Biochemist: The surface this nanobody covers is a largely helical patch, rich in aromatic side chains, on a stanniocalcin-like protein from Mytilus.

The target is: MTPLRYNMQDVRSECTDWAHNGTCDFYDCFEQRFPCGSSGYALGYGGKYCRKFQQPQFRSLFNAAGQVFLDKMSKCEMDAVLPFYEQQSITCSAEYDMVFKHQEDCYIQSGYCDVVLE

The starting binder is: QVQLVESGGGLVQPGGSLRLSCAASRSIRGVLFAGWYRQAPGKERESVASHGLGDFPFYADSVKGRFTISRDNAKNTVYLQMNSLKPEDTAVYYCTTLYAGVREKSWGQGTQVTVSS

Predicted structure:
């Protein structure tokens, strides 16, 4: 049984802009609004994936098309989380489960046909 | 086309452990995504665990802390270690992979896991 989390902070337009632009700071905004903790999606997974995909040493393993794929992946994941960010309350497990299931669709949608791994 | 063969399923008592194996017919080094799904009778197939790019395993909330996905590239095998098994874990477990350059996931035939006293 996972309890509801009520927002601790109002929706901020700069945070929704970050989500639309694929900027990893969105996950910090999410956590401030809904503290799901280090085992939650935002801090434990989404934020980590996003920042890893932005690291120069990780990106250098990919050609230009692969780097576009990484950016599309980050945006796809944030698009899934943004509706939760905009709610008055959430269940941290429901958000986690939804994004967990959505991850595969993001891999498929992000243009895997153009990806070349180094 | 890659062929995936699951093994390691069986009957086990609650609290027990099983290790599922998924042997792939080609190298798994080119896999963008590997995962385990399960389907219980009368229910939709659901994702259980996945291992994507960046080496961050991802788990369904219902199995976090109990299940561990891993891979052995030398053996072209993906594993699911299942500990502290519960009756609700009873299902057919399917392995899946998504290779770079392929539009569809490949699926194994499934292996039955039954948890009952």

Structural biologist: Every structure and effect on binding here is computed, not measured. Numbering runs sequentially along each chain, with no antibody scheme. Each step changes the template, the best binder so far.

Biochemist: In CDR2, Leu53 sits against target Phe53, Phe62, Phe69 and Tyr107, and Phe56 against target Lys48, Tyr49 and Lys52. Do serine in place of Leu53 and methionine in place of Phe56 improve binding?

Structural biologist: No, predicted binding is far worse, with no reliable placement of the binder. Serine probably leaves that aromatic pocket unfilled, though either change could be responsible.

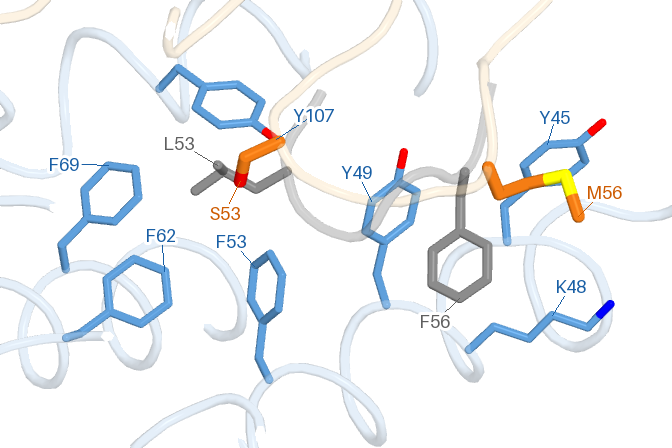
Ser53 and Met56, overlaid on the earlier pose near target Tyr49 and Phe53, with old side chains gray, new ones orange and the target blue. In every panel, a dashed line is a polar contact in that particular model; the discussion ignores those that don't recur across predictions.

Biochemist: CDR1's Leu32 touches target Leu117, and CDR2's Ser50 hydrogen-bonds to target Gln103. With glutamate in place of Leu32 and alanine in place of Ser50, does the binder attach better?

Structural biologist: No, it is predicted to attach less well, and its position becomes uncertain. Either the charge beside a greasy residue or the missing hydroxyl could matter.

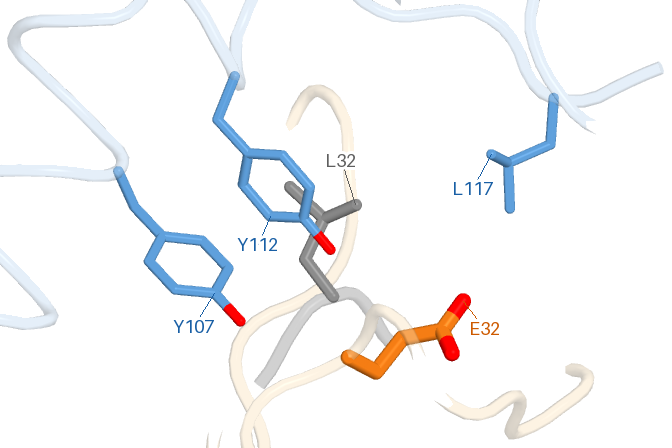
Glutamate in place of Leu32, near target Tyr107, Tyr112 and Leu117.

Biochemist: CDR1's Gly30 grazes target Leu117, while the binder's Phe58, in CDR2, meets target Tyr41, Tyr45, Tyr96, Phe100 and Gln103. How do lysine in place of Gly30 and tyrosine in place of Phe58 change affinity?

Structural biologist: They probably leave predicted affinity unchanged. Lys30 stays peripheral. Tyr58 hydrogen-bonds to target Asp97 but loses Tyr41 and Gln103, perhaps an even trade.

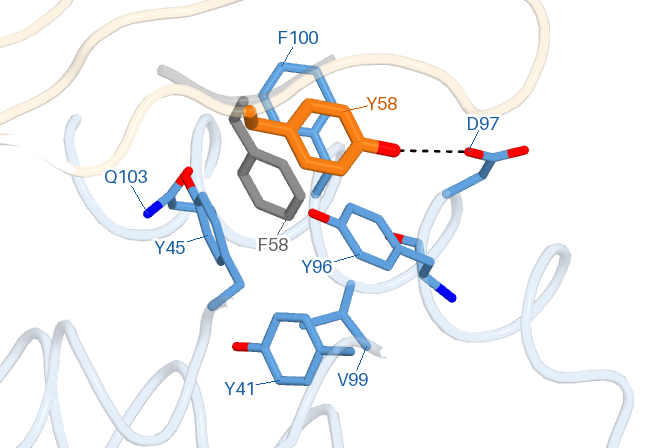
Tyrosine in place of binder Phe58, near target Tyr45, Asp97 and Phe100.

Biochemist: Take aspartate in place of Leu53, the residue in the aromatic pocket. Beneficial, detrimental or neutral?

Structural biologist: Strongly detrimental in the prediction, with no dependable pose. Burying a carboxylate among phenylalanines probably strips away its water without offering a partner.

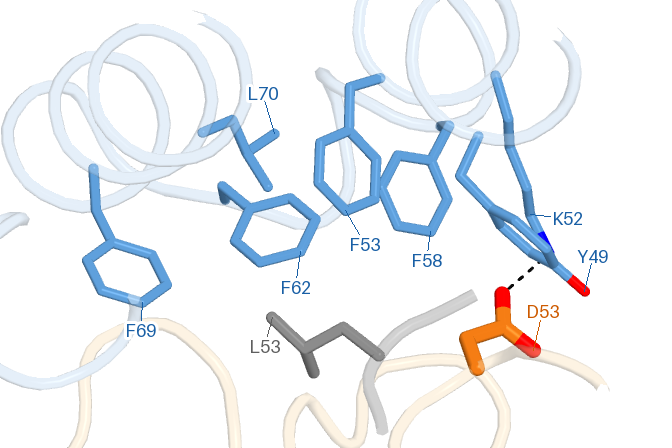
Aspartate in place of Leu53, near target Phe53, Phe62 and Phe69.

Biochemist: CDR3's Arg103 rests on target Tyr112. Does phenylalanine in place of Arg103 improve binding?

Structural biologist: No, computed binding is much worse. The model finds no convincing arrangement, so contacts cannot tell us why.

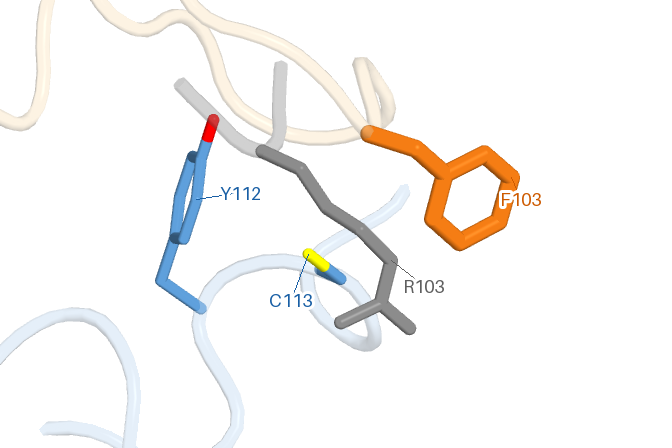
Phenylalanine in place of Arg103, near target Tyr112 and Cys113.

Biochemist: With leucine in place of the binder's Phe58, whose ring lies among target Tyr41, Tyr45, Tyr96 and Phe100, does it attach better?

Structural biologist: Yes, it is predicted to attach far better, and this becomes the template. Leu58 touches target Tyr45, Val99, Phe100 and Gln103, and the binder's Phe56 gains packing and a backbone hydrogen bond with Tyr45. A smaller, nonaromatic side chain may let the loop settle.

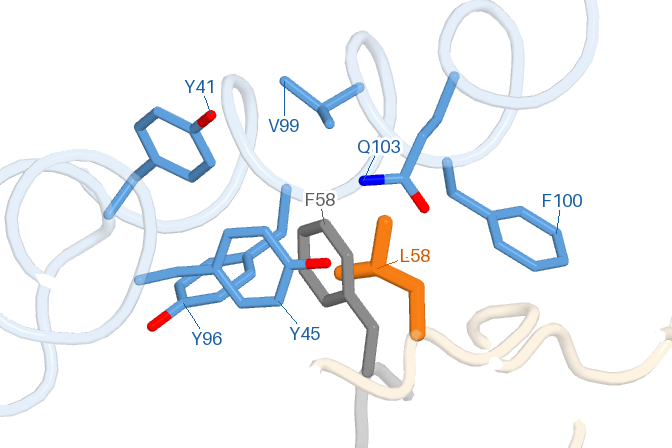
Leucine in place of binder Phe58, near target Tyr45, Val99 and Phe100.

Biochemist: Leu58 now occupies that site, and CDR3's Gly101 skims target residues 111 to 114. How do isoleucine in place of Leu58 and tyrosine in place of Gly101 change affinity?

Structural biologist: They probably lower it sharply, by the model's estimate. Ile58 keeps only target Tyr45 and Phe100, Phe56 loses its hydrogen bond to Tyr45, and Tyr101 reaches target Val116. Isoleucine's early branching may fit poorly, but the changes cannot be separated.

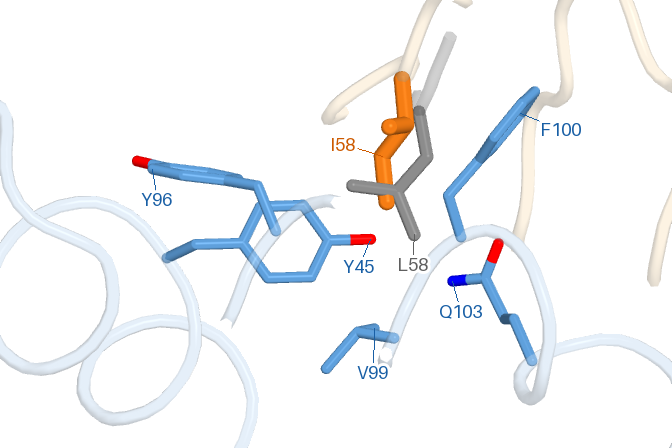
Isoleucine in place of Leu58, near target Tyr45, Val99 and Phe100.

Biochemist: In CDR3, Ala100 touches target Val115, and Arg103 target Tyr112. Which label suits tyrosine in place of Ala100 with isoleucine in place of Arg103?

Structural biologist: Detrimental, with a large predicted loss. Tyr100 still meets Val115, while Ile103 touches target Cys113 and bonds to Tyr112 through its backbone. The binder's Leu32 and Phe56 lose contacts, suggesting a wider shift.

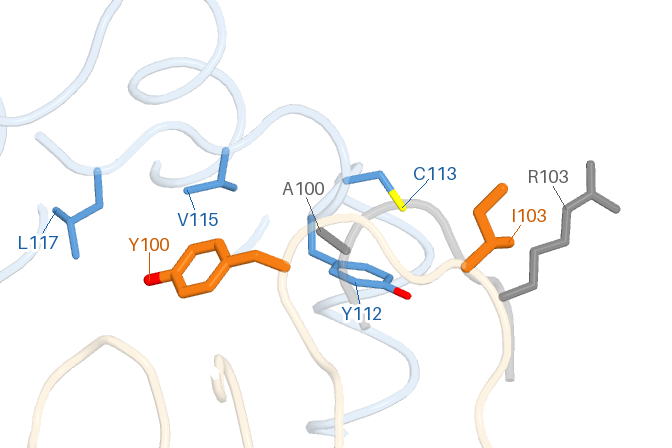
Tyr100 and Ile103 near target Tyr112 and Val115, with the old binder overlaid on the new pose.

Biochemist: CDR2's Asp55 has no lasting partner, and Leu58 contacts target Tyr45, Val99, Phe100 and Gln103. Do glycine in place of Asp55 and methionine in place of Leu58 improve binding?

Structural biologist: Yes, predicted binding improves greatly, and both enter the template. Gly55 also lacks a partner, while Met58 lies against target Tyr96, Val99 and Phe100. The binder's Tyr59 and Lys64 engage Tyr96, and Gly101 pairs with the backbone of target Tyr112, although Phe56 leaves Tyr45. Methionine's flexibility, glycine's freedom to turn or both may help.

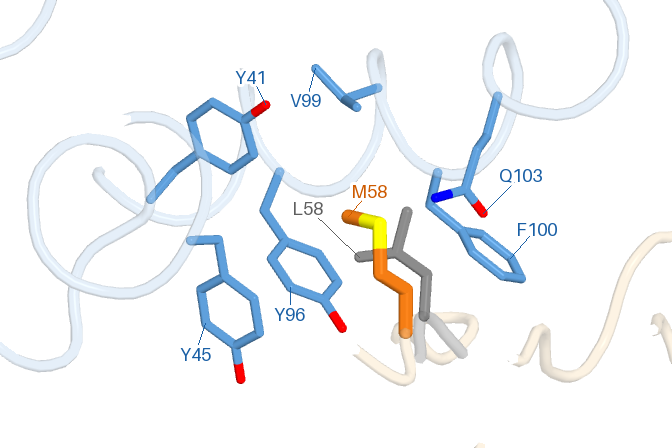
Methionine in place of Leu58, near target Tyr96, Val99 and Phe100.

Biochemist: CDR2's Gly52 brushes target Tyr107, and Leu53 fills its pocket, which now includes target Phe58. With valine in place of both Gly52 and Leu53, does the binder attach better?

Structural biologist: No, it is expected to attach far less well. Val52 presses on target Gln103, while Val53 hardly reaches the pocket and loses the backbone hydrogen bond to Tyr107. Added bulk at 52 may lift the loop, though this pair cannot establish that.

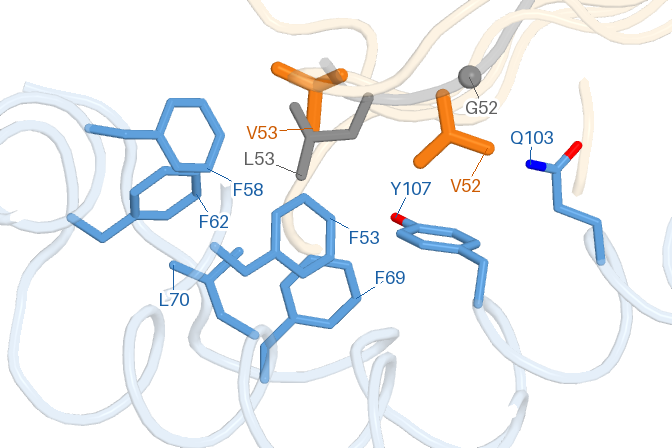
Val52 and Val53 near target Phe53, Gln103 and Tyr107.

Biochemist: Next door, Gly54 only just reaches target Lys52 and Phe58. How does valine in place of Gly54 change affinity?

Structural biologist: It probably lowers predicted affinity a great deal. Val54 takes over the pocket and the bond to target Tyr107, while Leu53 leaves target Phe53 for Leu117. The loop seems to slip out of register.

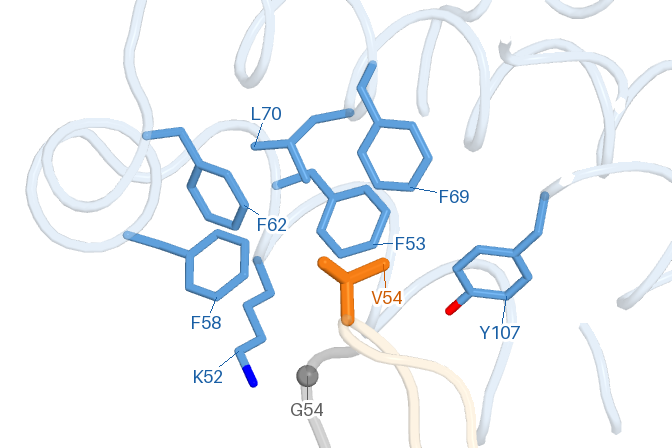
Valine in place of Gly54, near target Phe53, Phe69 and Tyr107.

Biochemist: What label fits tyrosine in place of Gly52, with its faint contact to target Tyr107?

Structural biologist: Heavily detrimental, as modelled. Tyr52 meets target Gln103, Glu104 and Tyr107, but the binder's Leu32 loses Tyr112 and Val115, and Phe33 loses Gln103. The ring apparently crowds CDR1 aside.

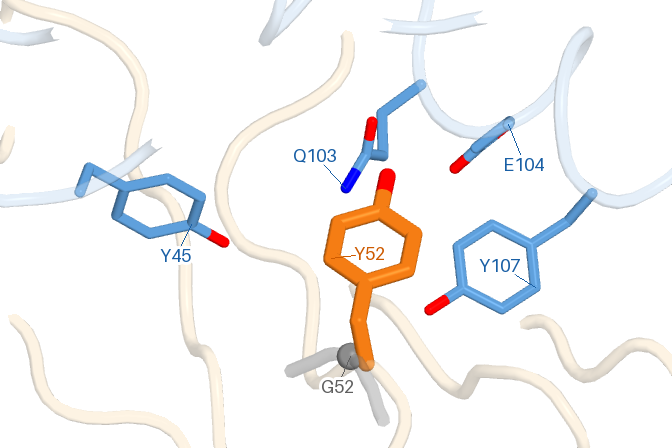
Tyrosine in place of Gly52, near target Gln103, Glu104 and Tyr107.

Biochemist: CDR1's Phe33 covers target Gln103, Glu104 and Tyr107, and Gly101 pairs with the backbone of target Tyr112 and Val115. Does tyrosine in place of both Phe33 and Gly101 improve binding?

Structural biologist: No, predicted binding is worse. Tyr33 keeps the same neighbors, while Tyr101 gains target Val116 but loses the Tyr112 bond. That suggests a disturbed backbone pairing, without clearing Tyr33.

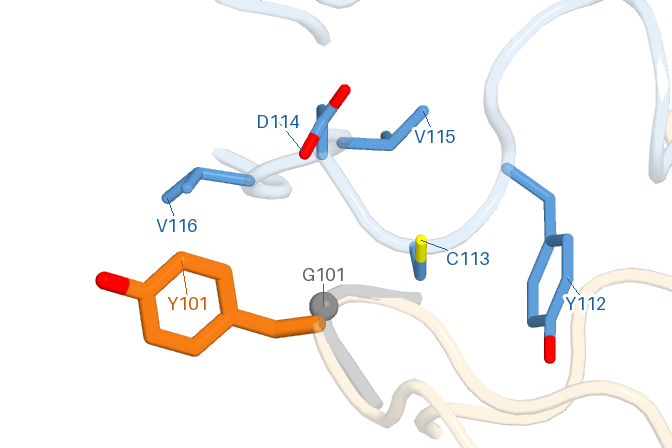
Tyrosine in place of Gly101, near target Tyr112, Val115 and Val116.

Biochemist: With only valine in place of Leu53, in the aromatic pocket, does the binder attach better?

Structural biologist: No, it is predicted to attach about as before, so the template keeps leucine. Val53 retains target Phe53, Phe62 and Tyr107, backbone bond included. A smaller hydrophobe seems sufficient, which implicates Val52, alone or in combination, in the earlier double change.

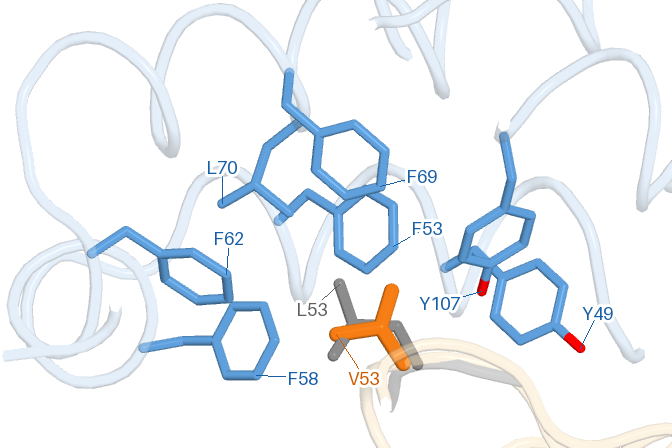
Valine in place of Leu53, near target Phe53, Phe62 and Tyr107.

Biochemist: Leu32 now nestles among target Phe69, Tyr107, Tyr112, Val115 and Leu117, and CDR3's Leu98 shares Tyr107 and Tyr112. How do glutamate in place of Leu32 and valine in place of Leu98 change affinity?

Structural biologist: They probably lower it steeply, the prediction says. Glu32 touches target Phe69, Tyr107 and Cys113, Val98 moves toward Glu104 and Ile108, and both leave Tyr112. Charge likely suits this oily patch badly, but glutamate never appears alone.

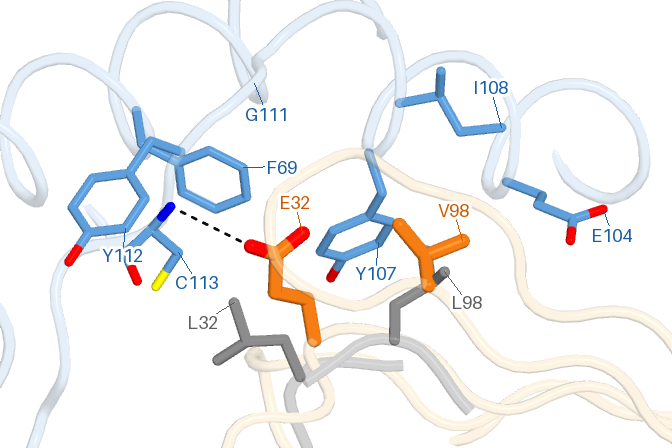
Glu32 and Val98 near target Phe69, Tyr107 and Tyr112.

Biochemist: And tyrosine in place of Leu32, in that same patch: beneficial, detrimental or neutral?

Structural biologist: Detrimental, by prediction. Tyr32 keeps leucine's partners, but the binder's Leu98 loses target Tyr107. Crowding is possible, though the contacts explain little.

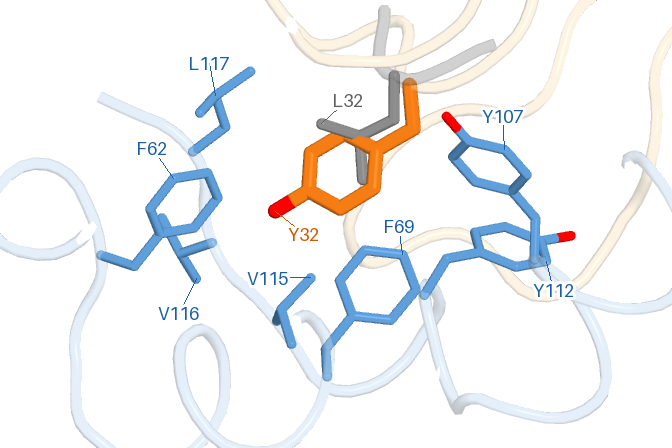
Tyrosine in place of Leu32, near target Phe69, Tyr107 and Tyr112.

Biochemist: Which design comes out best?

Structural biologist: The template carrying Gly55 and Met58, which has a confidently modelled interface and is predicted to bind far better than the start.

Its sequence is: QVQLVESGGGLVQPGGSLRLSCAASRSIRGVLFAGWYRQAPGKERESVASHGLGGFPMYADSVKGRFTISRDNAKNTVYLQMNSLKPEDTAVYYCTTLYAGVREKSWGQGTQVTVSS

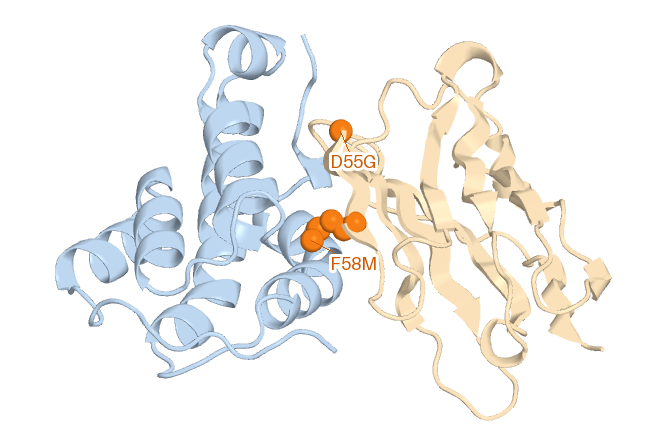
The final complex, with the target pale blue, the binder pale orange and side chains differing from the start as orange spheres.

Biochemist: So what does this target want from a binder?

Structural biologist: The predictions favor aliphatic side chains against its aromatic surface. That means leucine or valine at binder position 53, leucine at 32, and leucine at 58, or better, methionine there with Gly55. They favor keeping glycine at 52 and 54, arginine at 103, and probably glycine at 101 for backbone pairing. The binder's Phe33, Phe56 and Leu98 add packing, while its Tyr37 and Lys105 bond to target Glu104, Ser50 to Gln103, and Lys64 to Asp97, though none is tested alone. They disfavor charge in the hydrophobic pockets and extra bulk at those loop glycines, even when it makes new contacts.